Designing a minibinder against the toxin RelE

How can a small helical protein grip a surface where oily side chains lie among acidic and basic ones? Burying nonpolar surface generally helps, but stripping water from a charge is costly unless it finds a partner. This is the problem posed by a mostly helical site on the addiction module toxin RelE from Lactobacillaceae.

Target sequence: MYKVEISKGYEFDYMMIESNLRVNNYSDDRINKLLNKIDYQIDLLAETPGMGIRLEKHTQIPNDFRFLVCEDYLQFYKVYEKEKTVRVLRLINGRTDYLSNLGLI

Starting binder: MKLEEKEEALKELKKQAKKEAKKAKKKLKKEKKPKSQFDQRKVWRELMREFLKKVDKRVKRRFPNMSKSEREKLALLYKINIFYALQKIFQ

Predicted starting complex, target first:
Amino acid sequence: MYKVEISKGYEFDYMMIESNLRVNNYSDDRINKLLNKIDYQIDLLAETPGMGIRLEKHTQIPNDFRFLVCEDYLQFYKVYEKEKTVRVLRLINGRTDYLSNLGLI
Amino acid sequence: MKLEEKEEALKELKKQAKKEAKKAKKKLKKEKKPKSQFDQRKVWRELMREFLKKVDKRVKRRFPNMSKSEREKLALLYKINIFYALQKIFQ
Repeated sequence: MYKVEISKGYEFDYMMIESNLRVNNYSDDRINKLLNKIDYQIDLLAETPGMGIRLEKHTQIPNDFRFLVCEDYLQFYKVYEKEKTVRVLRLINGRTDYLSNLGLI
Repeated sequence: MKLEEKEEALKELKKQAKKEAKKAKKKLKKEKKPKSQFDQRKVWRELMREFLKKVDKRVKRRFPNMSKSEREKLALLYKINIFYALQKIFQ
């Protein structure tokens, strides 16, 4: 099994998404259902680190990111095979300019 | 709202953020320290969730004459301060 490390940037992204949903009057139940799906996907990375889409294939821009899709949100991570570690890096709304946000353009 | 009033509101919320972090630290000591980074993350996530559920109402109650837009900006700064205060506890 791989070690799953969550970055501070991901935690900040996660807090901001939850905050935005609450400000926009989404119910607690709906917010929790989304966040539980997000958390479940991250839990799977310990056993299946390669399950995400390689961002390079999706964008044609050289990079080591992989991402998971959860509703409108993209969960960006990297796999470090030598360390048997997954680093979960960002959680970004897929309708935004996430390539710029990631520093790839 | 006047600049002085916004500055005092932010100072008050920073103080409240420290108070919330102190409560969280006290609760963690009482319930035994989580053993792994993953367990610590679950605890800190729950604390943030409970805070986020009530922060906007708390700001509205405290600053009832502030516009919705101003309250949301102030509440966001409060959330950011809580986030970093809690992160220091879980270093």

However plausible they seem, all structures and binding effects here are computed, not measured. Each variant is made from the running best, initially the starting binder, and compared with it.

Binder Phe38, in helix 2, only grazes target Asp43, while Ile80, in helix 3, rests on target Phe12. What do the mutations F38K and I80T do together?

Prediction: The variant scores far above the start and becomes the running best. Lys38 forms a salt bridge with target Asp43, and Thr80 still meets Phe12. Nearby packing shifts, with binder Leu52 trading target Glu18 for Met16. The new charge pair is a plausible cause, but neither mutation is tested alone.

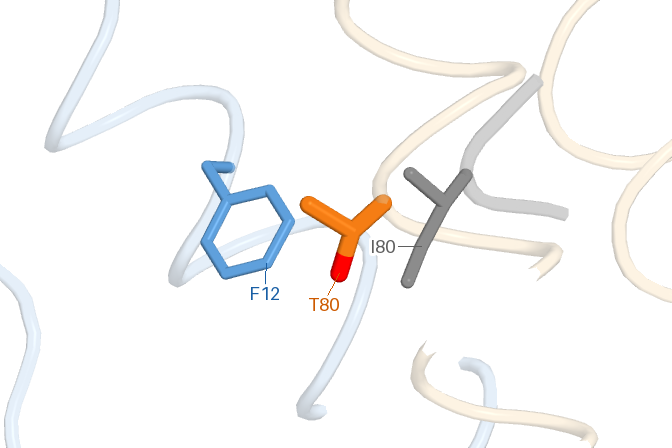
I80T beside target Phe12, with the old side chain gray, the new one orange and target residues blue. Here and below, any dashes link polar atoms that lie close in one sampled model; the description keeps to bonds found in a majority of the models.

Binder Lys53, in helix 2, now lies against target Arg22, bringing like charges close. How does K53I fare?

Prediction: It is predicted to strengthen binding and is carried forward. Ile53 keeps the contact with Arg22, probably preserving the packing while removing the repulsion. The gain comes although binder Arg41 loses its salt bridge to target Glu11.

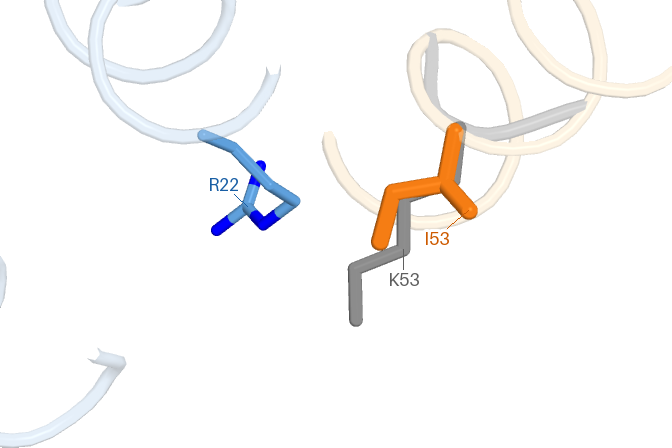
K53I next to target Arg22.

Binder Lys33 sits in a loop and has no lasting contact with the target. Does reversing its charge with K33D matter?

Prediction: The mutation is computed to be unfavorable and is dropped. Asp33 finds no partner either, and binder Arg41 regains its bridge to target Glu11. These contacts do not explain the decline.

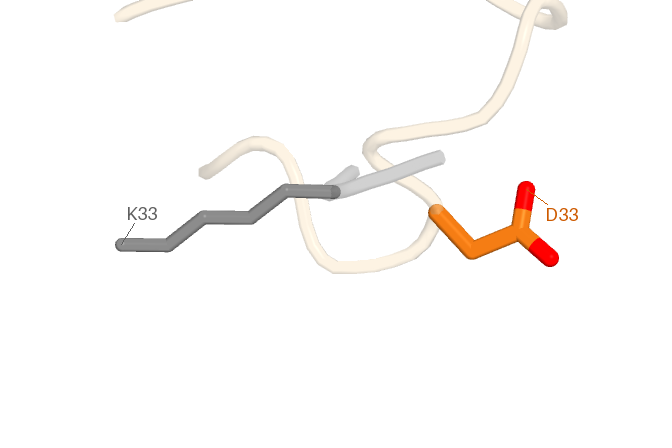
K33D, with the old binder laid onto the new pose and no target residue near enough to draw.

In helix 3, binder Lys79 leans on target Met16 and hydrogen-bonds to target Ser19. What follows from K79E?

Prediction: This variant scores far below the running best, and no reliable bound arrangement emerges. Lysine offers a long nonpolar stem and a hydrogen-bond donor, so the shorter, negative glutamate may be unable to fill either role. Lys79 stays.

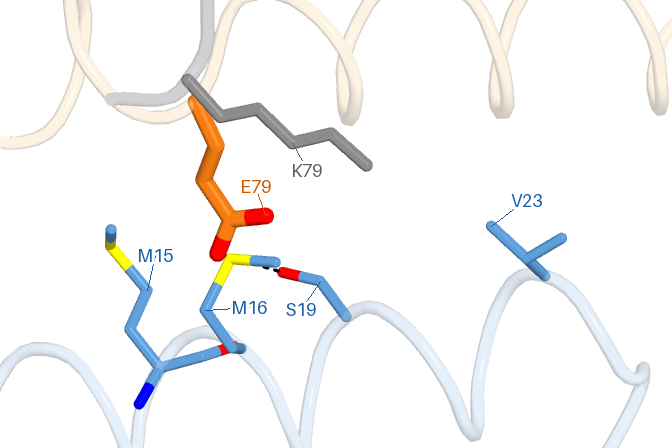
K79E among target Met15, Met16, Ser19 and Val23.

Binder loop residue Glu31 makes no persistent target contact, whereas Ile53 touches target Arg22. What happens with E31N and I53E?

Prediction: The pair is predicted to weaken binding greatly and is discarded. Neither new residue holds on to the target, so the salt bridge one might expect between Glu53 and Arg22 is absent. Binder Arg49 also stops packing against Arg22. Lost packing around that arginine may be responsible, though a contribution from E31N cannot be excluded.

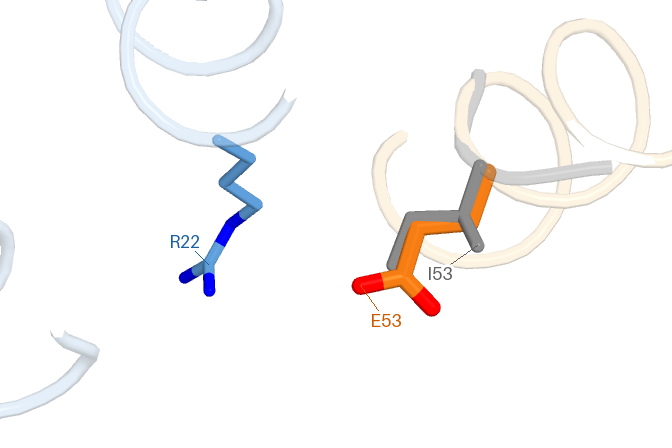
I53E alongside target Arg22.

Binder Leu52, in helix 2, nestles against target Met15 and Met16. What is the effect of the aromatic replacement L52F?

Prediction: It scores below the running best, so leucine remains. Phe52 reaches target Phe12 as well as the methionines, but binder Arg41 loses its packing with target Ile6, and binder Arg49 its packing with target Arg22. The larger ring may gain local contact by nudging the rest of the helix out of place.

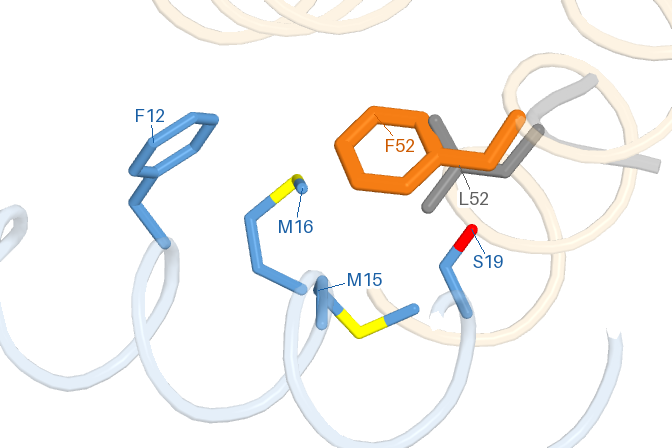
L52F with target Phe12, Met15, Met16 and Ser19.

Binder Lys18, in helix 1, has no regular target partner, and Met48, in helix 2, lies on target Met15. How do K18E and M48L perform?

Prediction: Together they are computed to be strongly unfavorable, and neither is kept. The binder cannot be placed with confidence. Branched leucine may fit against Met15 less well than flexible methionine, but the charge reversal in helix 1 could also contribute.

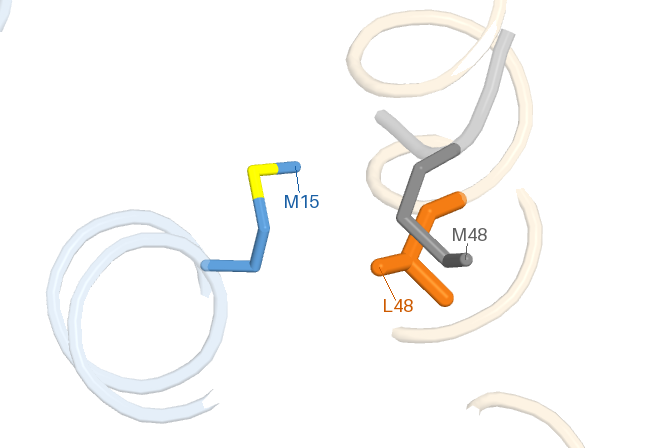
M48L beside target Met15.

Binder Leu52 covers target Met15 and Met16, while Leu76, in helix 3, just brushes Met16. What if L52F is combined with L76F?

Prediction: The combination is predicted to weaken binding, and both leucines stay. Both new rings touch target Phe12 and Met16, and Phe52 retains Met15. As with L52F alone, binder Arg41 loses target Ile6, again suggesting that added bulk disturbs the fit elsewhere.

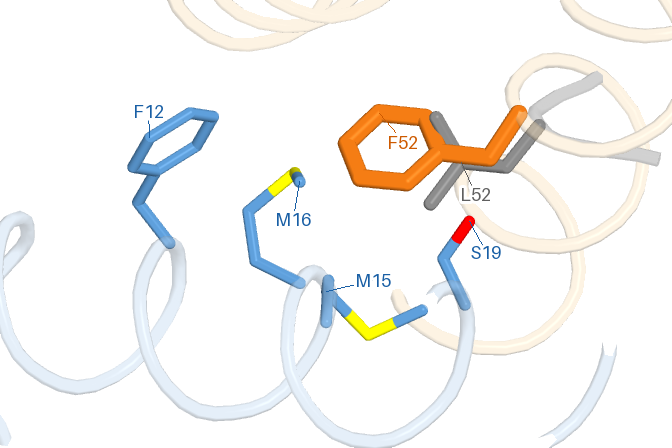
L52F in the double variant, near target Phe12, Met15, Met16 and Ser19.

Binder Phe83, in helix 3, presses against target Glu11 and Phe12. Where does F83T leave the design?

Prediction: It scores far below the running best and is set aside. Thr83 touches Phe12 but no longer Glu11. A small polar side chain probably cannot replace the broad face of the ring, even though binder Trp44 picks up target Met15.

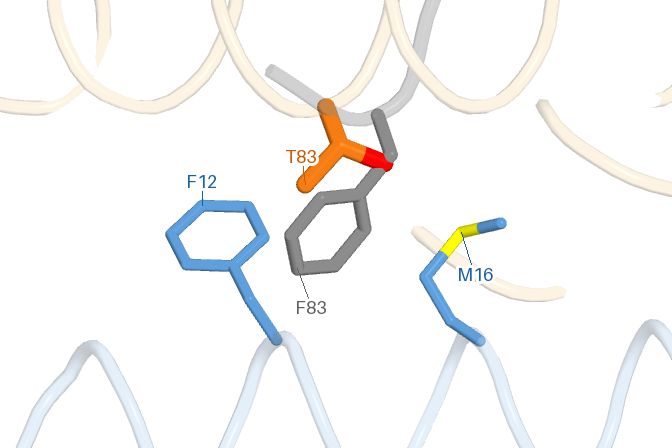
F83T near target Phe12 and Met16, with the old binder laid onto the new pose.

What about F83M, which swaps the same ring over target Glu11 and Phe12 for a flexible nonpolar chain?

Prediction: Binding is predicted to weaken sharply, so Phe83 is retained. Met83 contacts target Phe12, Met15 and Met16 but leaves Glu11. Binder Leu52, Tyr84 and Gln87 lose their packing against target Met16, Phe12 and Lys8, respectively. Taken with the threonine result, this suggests that the ring's shape matters beyond its greasiness.

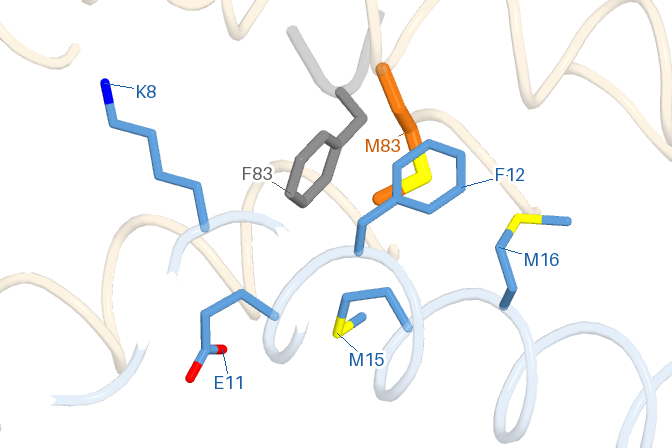
F83M among target Lys8, Glu11, Phe12, Met15 and Met16.

Binder Arg45, in helix 2, forms salt bridges with target Glu11 and Asp39, hydrogen-bonds to target Tyr14, and lies along Tyr14 and Met15. What does R45Y do?

Prediction: The mutation is computed to be highly unfavorable and is not adopted. It yields no trustworthy model of the complex. Tyrosine can pack and donate a hydrogen bond, but it lacks the positive charge that these acidic residues probably require.

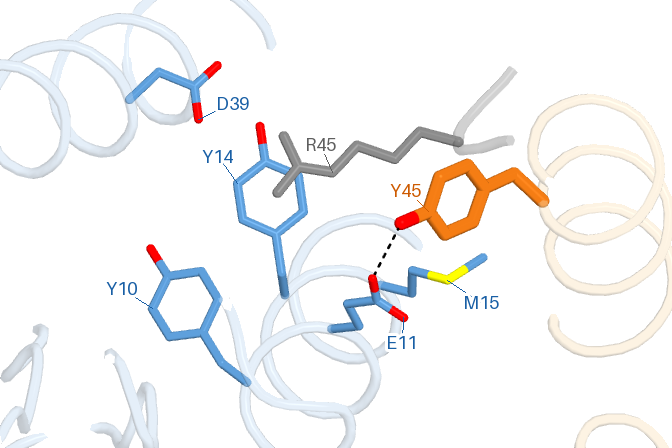
R45Y surrounded by target Tyr10, Glu11, Tyr14, Met15 and Asp39.

Binder Arg49, in helix 2, makes a salt bridge with target Glu18 and rests against both it and the like-charged target Arg22. Gln91, at the binder's end, skims target Lys8. How do R49S and Q91E turn out?

Prediction: The variant scores far below the running best, with no dependable placement on the target, and is rejected. Serine has neither the reach nor the charge to form the bridge to Glu18. That is a likely cause, although the effect of Q91E is not separated from it.

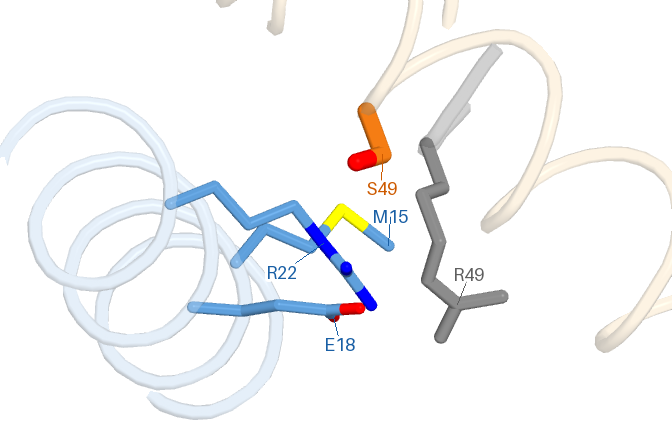
R49S facing target Met15, Glu18 and Arg22.

Binder Tyr84, in helix 3, sits against target Phe12, and Gln91 has only a glancing contact with target Lys8. What comes of Y84E with Q91K?

Prediction: These mutations are predicted to weaken binding severely and are left behind. Glu84 has no stable target contact, while Lys91 hardly meets Lys8. The bridge from binder Lys38 to target Asp43 also disappears, along with some helix 2 packing. Replacing the aromatic cover on Phe12 with a charge may be the main cost, but Q91K could share the blame.

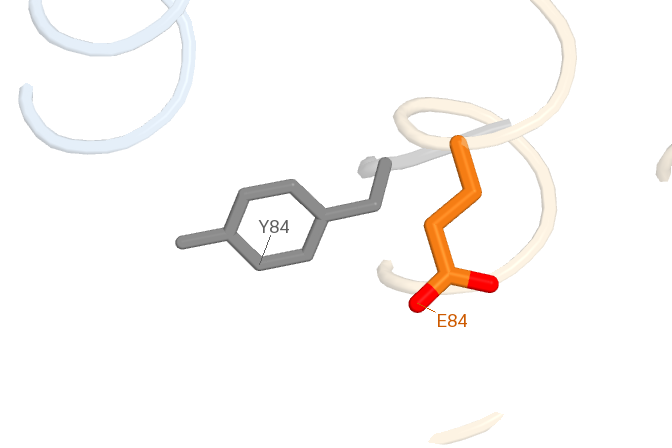
Y84E, with the old binder laid onto the new pose and no target residue close enough to show.

Suppose only binder Gln91, with its light touch on target Lys8, is changed. How does Q91W compare?

Prediction: It scores below the running best and is not kept. Trp91 settles on no target residue, and the contacts offer no clear reason for the loss. The bridge between binder Arg41 and target Glu11 returns, as in several other lower-scoring variants, so regaining it is not enough to improve the design.

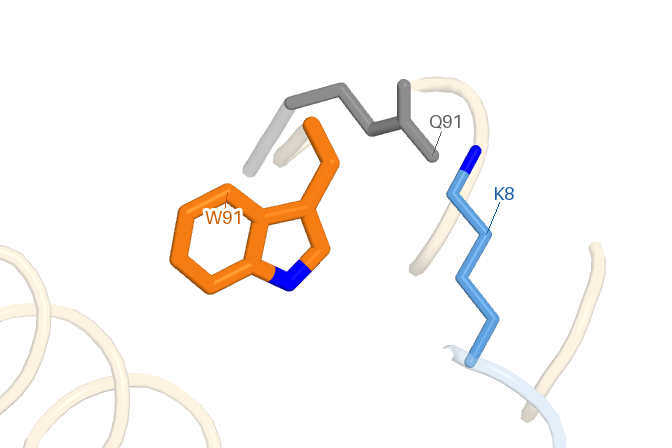
Q91W near target Lys8.

Back in helix 2, binder Leu52 lies across target Met15 and Met16. What does L52K bring?

Prediction: It is computed to be strongly unfavorable, with no convincing bound structure, so Leu52 stays. Lysine would probably have to bury its charge against the two methionines with nothing to pair it. Alongside the phenylalanine results, this points to a position suited to a medium-sized nonpolar side chain.

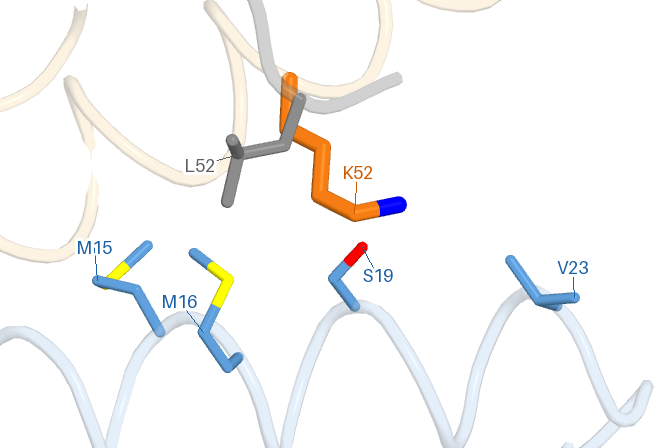
L52K near target Met15, Met16, Ser19 and Val23, with the variant laid onto the earlier design's pose.

Q91A trims binder Gln91, at the fringe of target Lys8, to a methyl group. What is the result?

Prediction: The variant scores about level with the running best, which stays in place. Ala91 makes no sustained target contact, suggesting that the glutamine's brush with Lys8 contributes little.

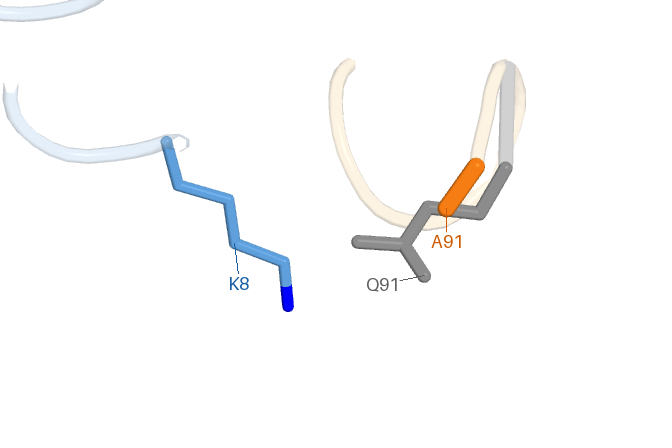
Q91A near target Lys8.

Binder Arg58, in helix 2, has no consistent contact with the target. How does the charge reversal R58E affect the design?

Prediction: Binding is predicted to be essentially unchanged, and the running best keeps Arg58. Glu58 likewise engages no target residue, which may be why either charge is tolerated.

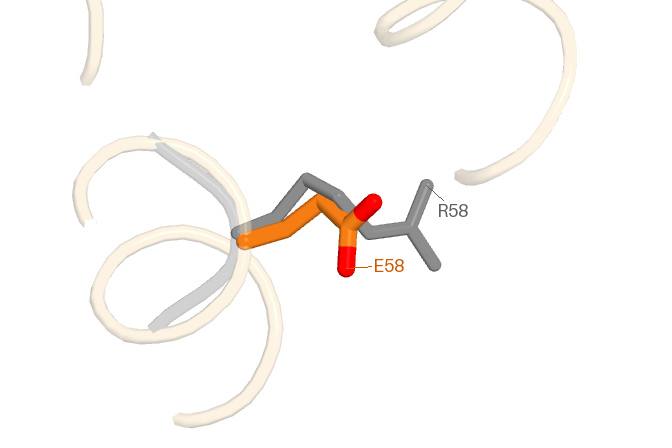
R58E, with no target residue near enough to draw.

The best design overall carries F38K, K53I and I80T. It scores far above the starting binder, and its interface is modelled with confidence.

Final binder: MKLEEKEEALKELKKQAKKEAKKAKKKLKKEKKPKSQKDQRKVWRELMREFLIKVDKRVKRRFPNMSKSEREKLALLYKTNIFYALQKIFQ

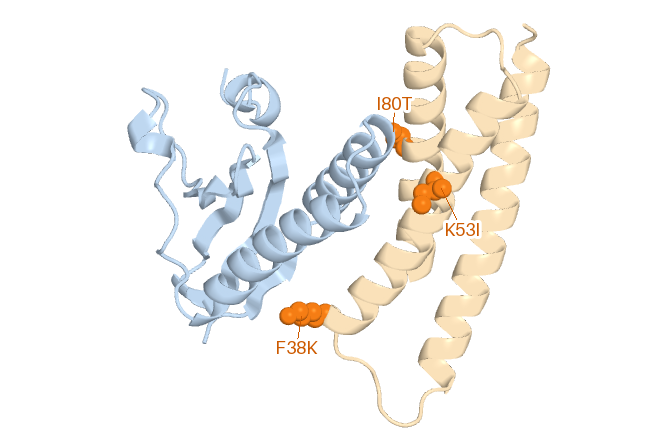
The final complex, with the target pale blue, the binder pale orange and the side chains changed by F38K, K53I and I80T as orange spheres.

The predictions favor a binder that covers target Phe12, Met15 and Met16 with well-fitting side chains from helices 2 and 3. Binder position 83 prefers phenylalanine to threonine or methionine, and position 52 prefers leucine to a ring or a charge. Binder Met48 on Met15, and Thr80 and Tyr84 on Phe12, complete this cover, though the evidence for each comes only from paired mutations.

Around that core, the predictions favor long, positive side chains with polar partners. The clearest are binder Arg45, against target Glu11, Asp39 and Tyr14, and binder Lys79, against target Ser19. Paired mutations also support binder Lys38 opposite target Asp43 and binder Arg49 opposite target Glu18. Beside target Arg22, binder position 53 does best with nonpolar isoleucine, while binder Arg41 and Gln87 add packing on target Ile6 and Lys8, respectively.

The predictions disfavor extra bulk or charge at binder position 52, loss of the ring at 83 or the arginine at 45, and glutamate at 79 and probably at 53 and 84. Away from the main contacts, alanine at 91 and glutamate at 58 are tolerated, but tryptophan at 91 and aspartate at 33 are computed to be unfavorable.